Q: The target is [ribosomal protein bS18]-alanine N-acetyltransferase from Ezakiella.

Target sequence: MNLRTLEKNDVHWVGKIASEIFHTDDVESFFKNENYKIIGIENVAFAIFQFVAGEAEIIYIAVRDEFRRQGIGGKMLEYFIENFKPESIFLEVRDSNINAQKMYKKYNFKNIGMRKGYYEGGENALLMEWKIC

Starting binder: SIREAKKILARVIRLPFKEDREANGEFMDLLEKAESYDEVREVFDELYDEAPDNFDDFTKRLIEKFKEFIEEQ

Computed backbone of the complex, before any changes:
Amino acid sequence: MNLRTLEKNDVHWVGKIASEIFHTDDVESFFKNENYKIIGIENVAFAIFQFVAGEAEIIYIAVRDEFRRQGIGGKMLEYFIENFKPESIFLEVRDSNINAQKMYKKYNFKNIGMRKGYYEGGENALLMEWKIC
Amino acid sequence: SIREAKKILARVIRLPFKEDREANGEFMDLLEKAESYDEVREVFDELYDEAPDNFDDFTKRLIEKFKEFIEEQ
Repeated sequence: MNLRTLEKNDVHWVGKIASEIFHTDDVESFFKNENYKIIGIENVAFAIFQFVAGEAEIIYIAVRDEFRRQGIGGKMLEYFIENFKPESIFLEVRDSNINAQKMYKKYNFKNIGMRKGYYEGGENALLMEWKIC
Repeated sequence: SIREAKKILARVIRLPFKEDREANGEFMDLLEKAESYDEVREVFDELYDEAPDNFDDFTKRLIEKFKEFIEEQ
């Protein structure tokens, strides 16, 4: 599988995955703004980071169901860190999403706070941060 | 440094405008272009005027951190 930085020609397959997983196909705007870095494996997975002033946030990180549990999410994090050299990465994740939390902890993300009732339905968002040492 | 000020403010922008991608993008573009502490301060002032009145506790703490940092510069 070839993990790479994505370009405008990738919009259609990224949009398809985003629709399947997040119920949104509005991803084209991310390809038009230099503050977003988009990476992935064609028709398998993608991640979108907003990256300004050395600070990154994970906007989306998605792996199609049939390709999950193969470490692809972690490989995308490694790729972003190695190729874009962020000073820190920030994210918000559902308190119930234990698998994602485990992956982030494996990659040295730390809990830094919580936003109570942030998601619809009243579920908390756990705030996590990776910092370069 | 101006880089550290921008780093803190970038996170301040993300929290209240998480669900408003257009506003988030506009403030991030202004922040990226800022070249002085005065310009960073101007981005914050505009953000503060446009943000919802009801910040959560985490966001309030981050705003205070930014204000303290920028006033020392």

A: The structures and binding effects that follow are all computed, not measured.

Q: In the binder's first helix, R11 forms salt bridges with target E55 and E129, and R14 with target E55 and E57. Does R11K/R14I push affinity up or down?

A: Down, by prediction. The binder cannot be placed reliably, so new contacts are unknown. Lost charge pairing may contribute, but neither mutation is isolated.

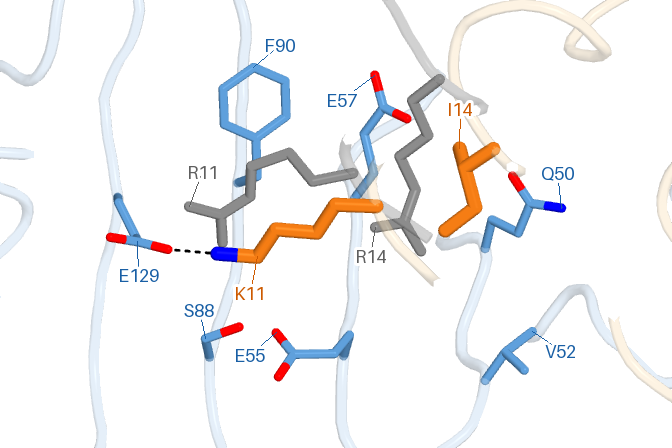
R11K/R14I near target E55, E57 and E129, with old side chains gray, new ones orange and target residues blue. Dashes in these pictures mark polar contacts in a single prediction; the description keeps to bonds found in a majority of the models.

Q: Binder N24, in the second helix, hydrogen-bonds to target Q50. Suppose N24S were introduced. What would happen to binding?

A: It is predicted to weaken, again with no dependable placement. Serine may be too short to reach that glutamine.

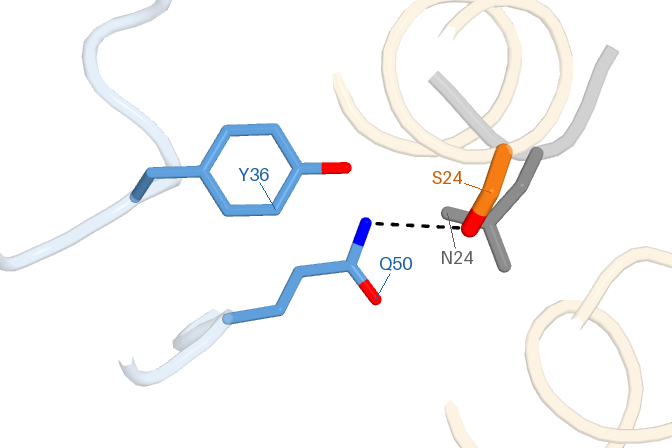
N24S beside target Y36 and Q50.

Q: In the binder loop between those helices, K18 pairs with target E57 and E92, and E19 hydrogen-bonds to target Y118. Is K18N/E19Y neutral?

A: No, it is predicted to be detrimental. The binding arrangement becomes uncertain, leaving the cause unclear. The parent sequence is still the starting one.

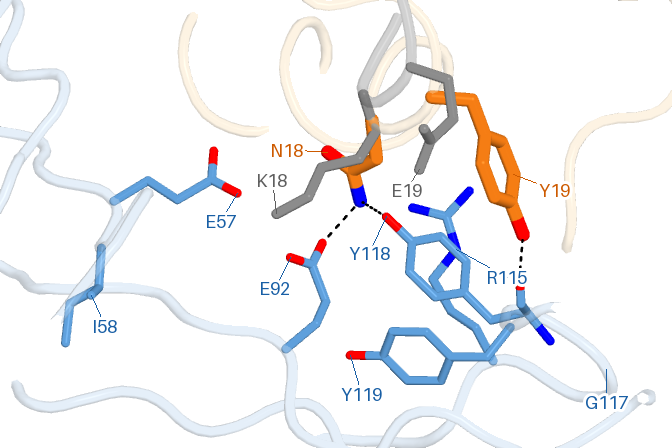
K18N/E19Y near target E57, E92 and Y118.

Q: Binder P16, ending the first helix, has no lasting target contact, while E19 has that bond to target Y118. Which way does P16A/E19P move affinity?

A: Up, in the prediction, and the parent sequence takes both. A16 makes no lasting contact either, and P19 only grazes the tyrosine, so contacts don't explain the gain. Moving the proline may favor a better loop shape.

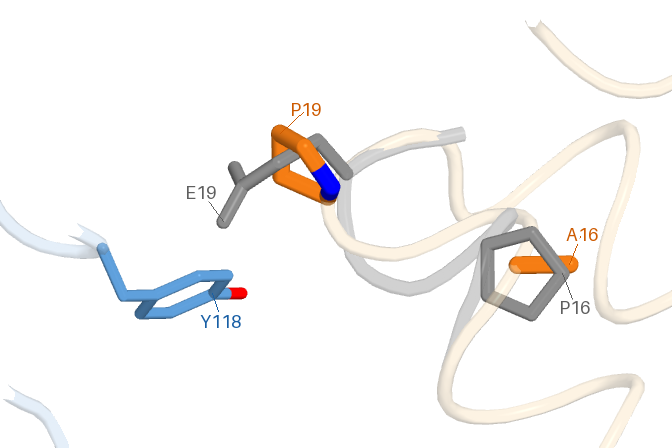
P16A/E19P with target Y118.

Q: Binder R14 hydrogen-bonds to target Q50 and pairs with target E55 and E57; D29, in the second helix, hydrogen-bonds to target N35. What would R14W/D29N do?

A: Modelled binding improves, and both are kept. W14 lies against target E57, I59 and F90, while N29 preserves the bond to N35. Covering nonpolar strand surface may repay the lost salt bridges, though removing the charge at 29 could also matter.

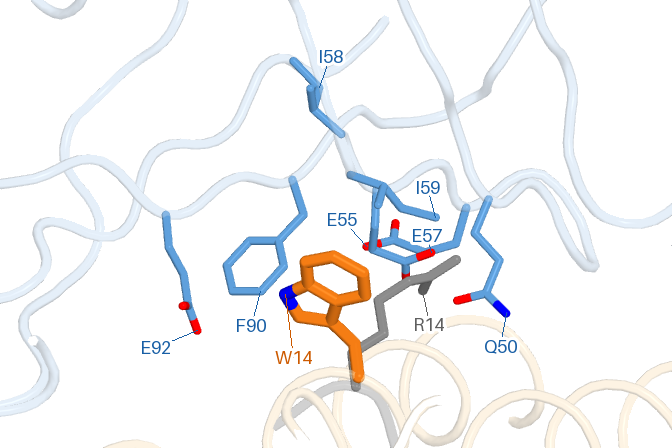
R14W among target E55, E57, I59 and F90.

Q: Binder E32, in the second helix, rests against target V52. Is E32A neutral?

A: No, it is predicted to be beneficial and joins the parent sequence. Alanine only brushes target N35 and V52, so the gain may come from removing a carboxylate beside a nonpolar residue, or from a steadier helix.

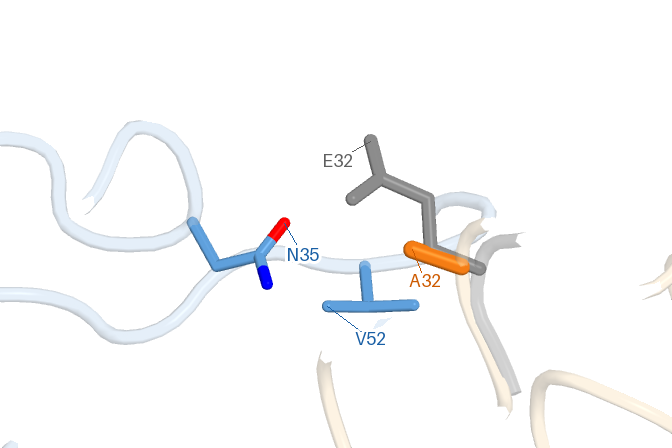
E32A beside target N35 and V52.

Q: Binder K6, in the first helix, touches target A53, and M28, in the second, covers target Q50 and V52. Does K6R/M28V raise or lower affinity?

A: It lowers predicted affinity. Both keep those neighbors and V28 adds target N35, but binder K18 loses its salt bridge to target E92. Valine's poor fit in helices could contribute, though the mutations aren't separated here.

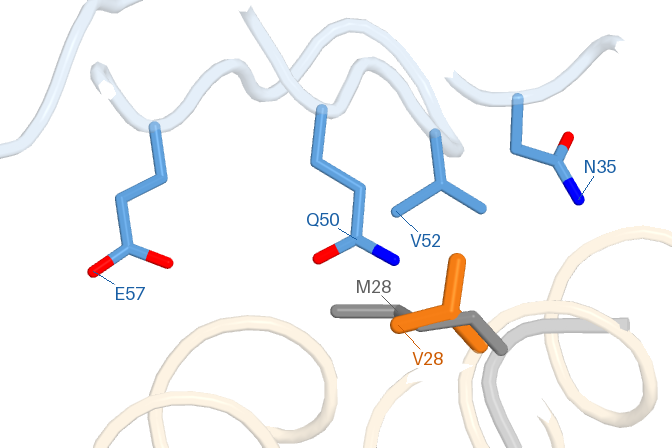
M28V near target N35, Q50 and V52.

Q: Suppose K6R were introduced alone, replacing the lysine against target A53?

A: Binding is expected to weaken, so K6R hurts even without M28V. R6 only skims target A53 and E55, binder R11 loses its salt bridge to E55, and binder K7 comes near the like-charged target K131. The bulkier arginine may nudge the helix.

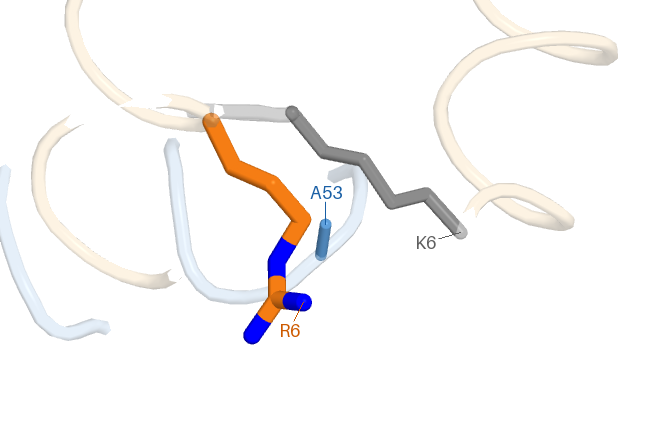
K6R beside target A53.

Q: Binder R3, early in the first helix, pairs with target E87, and D56, in a later loop, with target R115. Is R3Y/D56E neutral?

A: No, it is predicted to be highly detrimental. Y3 hydrogen-bonds to E87 and E56 keeps its salt bridge, but binder L15 stops resting against target F90 and R115. Either larger side chain might unseat the first helix.

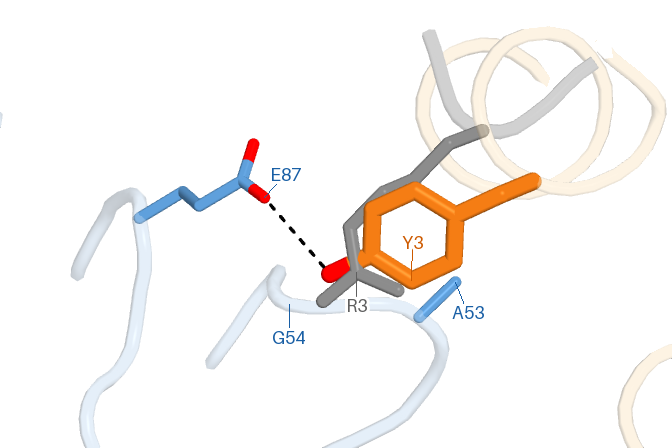
R3Y near target A53, G54 and E87.

Q: Binder K18 lies against target E92 and Y118, forming a salt bridge with the glutamate. Does K18M send affinity up or down?

A: Sharply down, by prediction. Methionine keeps both neighbors but cannot pair charges, and binder R3 and K6 slip off target A53. In this parent sequence, nothing seems to compensate for the missing salt bridge.

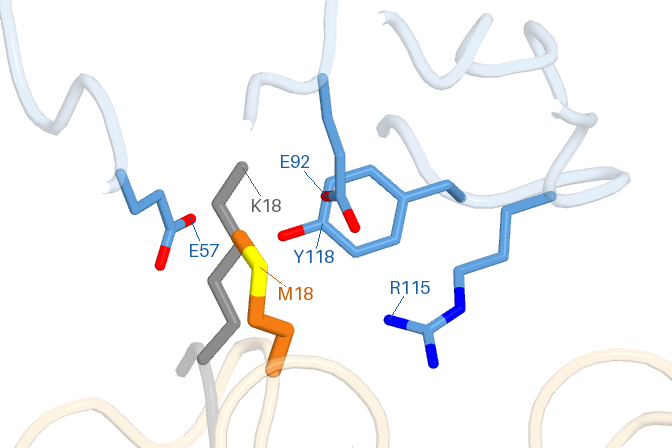
K18M near target E92 and Y118.

Q: Binder R11 pairs with target E55 and E129, W14 covers target I59 and F90, and K18 and D56 pair with target E92 and R115 respectively. What would R11V/W14F/K18E/D56I do?

A: Predicted binding weakens greatly, and the binder shifts. V11 meets target V52, F14 and E18 have no lasting contacts, and I56 hardly reaches target R115. Removing those salt bridges together, with an acid replacing the lysine that faced a glutamate, plausibly dislodges it.

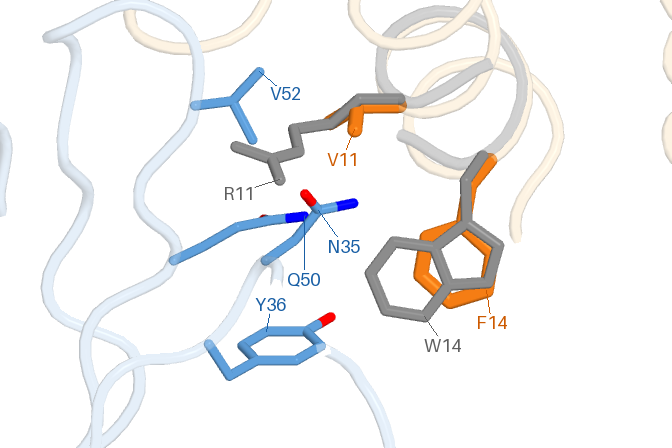
R11V/W14F with target N35, Y36, Q50 and V52, the old binder overlaid on the new pose.

Q: Binder K7, in the first helix, leans on target E55, and R11, W14 and K18 sit as just described. Is K7S/R11K/W14I/K18M neutral?

A: No, it is predicted to be beneficial, and all are carried forward. S7 hydrogen-bonds to target E55, K11 pairs with it, I14 contacts target E55, E57 and F90, and M18 reaches target L91, E92 and L127. Binder R21 gains a salt bridge to target E57.

K11, I14 and M18 all appeared in losing steps, so context matters. Perhaps replacing the bulky tryptophan lets methionine settle against the leucines, though no mutation can be credited alone.

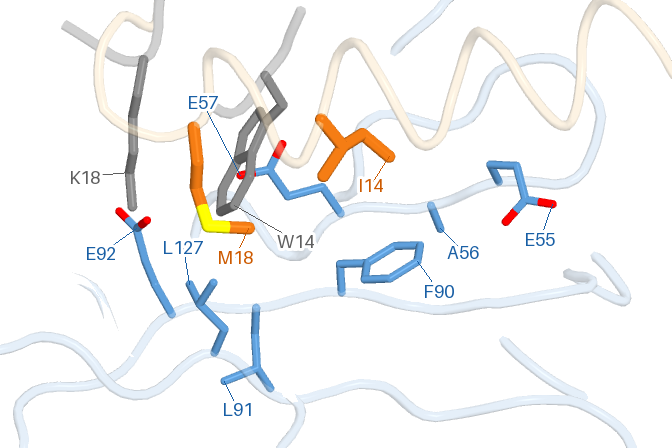
W14I/K18M against target E57, F90, L91, E92 and L127.

Q: Binder R3 contacts target A53, S7 and K11 engage target E55, and D49, in the third helix, has no lasting partner. Does R3K/S7K/K11R/D49E move affinity up or down?

A: Down, in the prediction. K7 pairs with target E87 and R11 with target E55 and E129, while K3 and E49 make no lasting contact. The added salt bridges apparently don't repay what R3 and S7 provided.

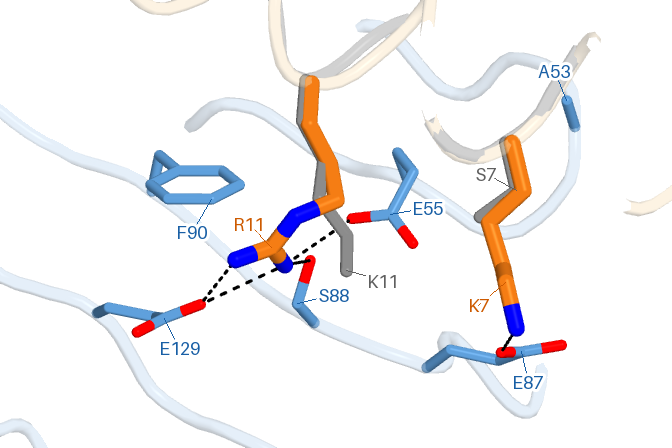
S7K/K11R near target E55, E87 and E129.

Q: Binder G25, in the second helix, grazes target Y36 and Q50, and F58, in the fourth, rests on target I112. Suppose G25A/F58I were introduced?

A: Binding is predicted to improve, and both enter the parent sequence. Their contacts are essentially unchanged and don't explain it. Alanine may stabilize the helix, or isoleucine may fit more snugly.

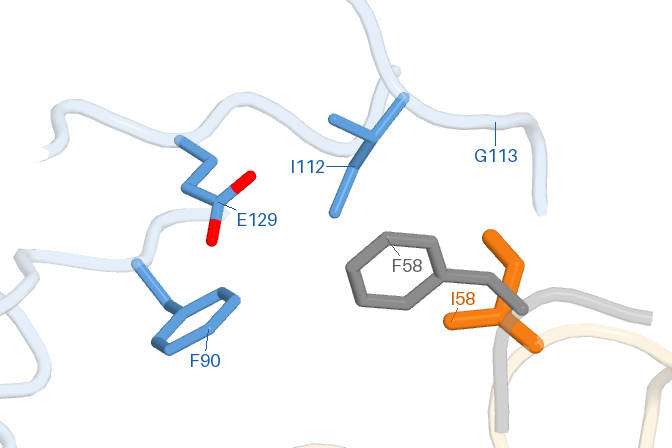
F58I beside target I112 and G113.

Q: Binder L15, in the first helix, touches target F90 and bonds through its backbone to target R115; P19 lies on target Y118. Is L15Y/P19K neutral?

A: No, the prediction is detrimental. Those contacts persist and Y15 adds target I112 and L127, but binder K11 loses its salt bridge to target E55, and binder M18 leaves target L91. The ring may crowd its neighbors, or the loop may need proline's stiffness.

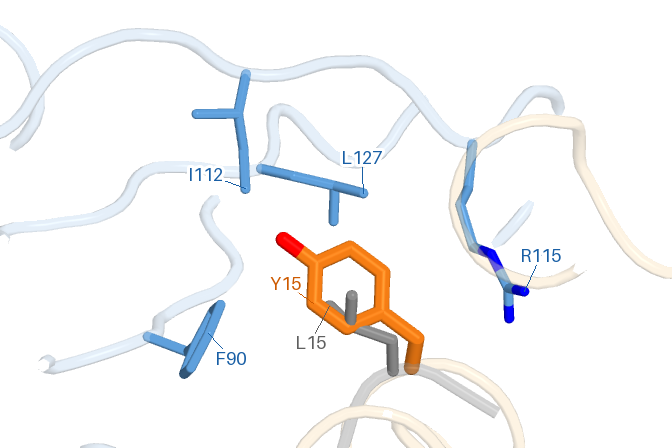
L15Y among target F90, I112, R115 and L127.

Q: Binder K11 pairs with target E55, A25 grazes target Y36 and Q50, A32 brushes target N35 and V52, and I58 rests on target I112. Which way does K11R/A25P/A32M/I58A push affinity?

A: Far down, by prediction. R11 adds a salt bridge to target E129 but approaches the positive target K131, P25 and M32 touch only lightly, and A58 loses its contact. Proline may also distort the second helix; the causes can't be separated.

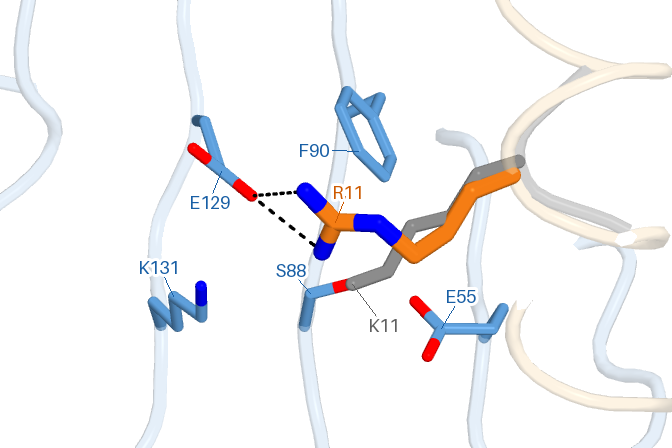
K11R near target E55, E129 and K131.

Q: Which design is best overall, and what does this target want?

A: The best carries K7S/R11K/R14I/P16A/K18M/E19P/G25A/D29N/E32A/F58I. It is predicted to bind far better than the start, with a confidently modelled interface.

Final binder: SIREAKSILAKVIILAFMPDREANAEFMNLLAKAESYDEVREVFDELYDEAPDNFDDITKRLIEKFKEFIEEQ

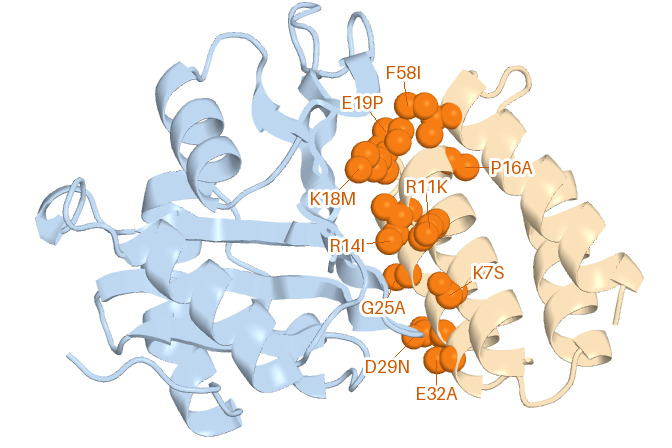
The final complex, with target pale blue, binder pale orange and side chains that differ from the start as orange spheres.

The predictions favor a nonpolar center against the target's strands: binder I14 and L15 on target F90, M18 on target L91 and L127, M28 on target V52, and I58 on target I112. Binder P19 rests on target Y118.

Around this they favor matched polar partners. Binder R3, K11, R21 and D56 pair with target E87, E55, E57 and R115 respectively, while binder S7, N24 and N29 hydrogen-bond to target E55, Q50 and N35. Alanine suits binder positions 25 and 32.

They disfavor arginine at binder position 6, serine at 24, and methionine at 18 without the accompanying changes. Combinations with tyrosine at 3 or 15, proline at 25, or several salt bridges removed without replacement also fare poorly. Above all, the predictions favor side chains that fit together, since a new contact can cost a neighbor its own.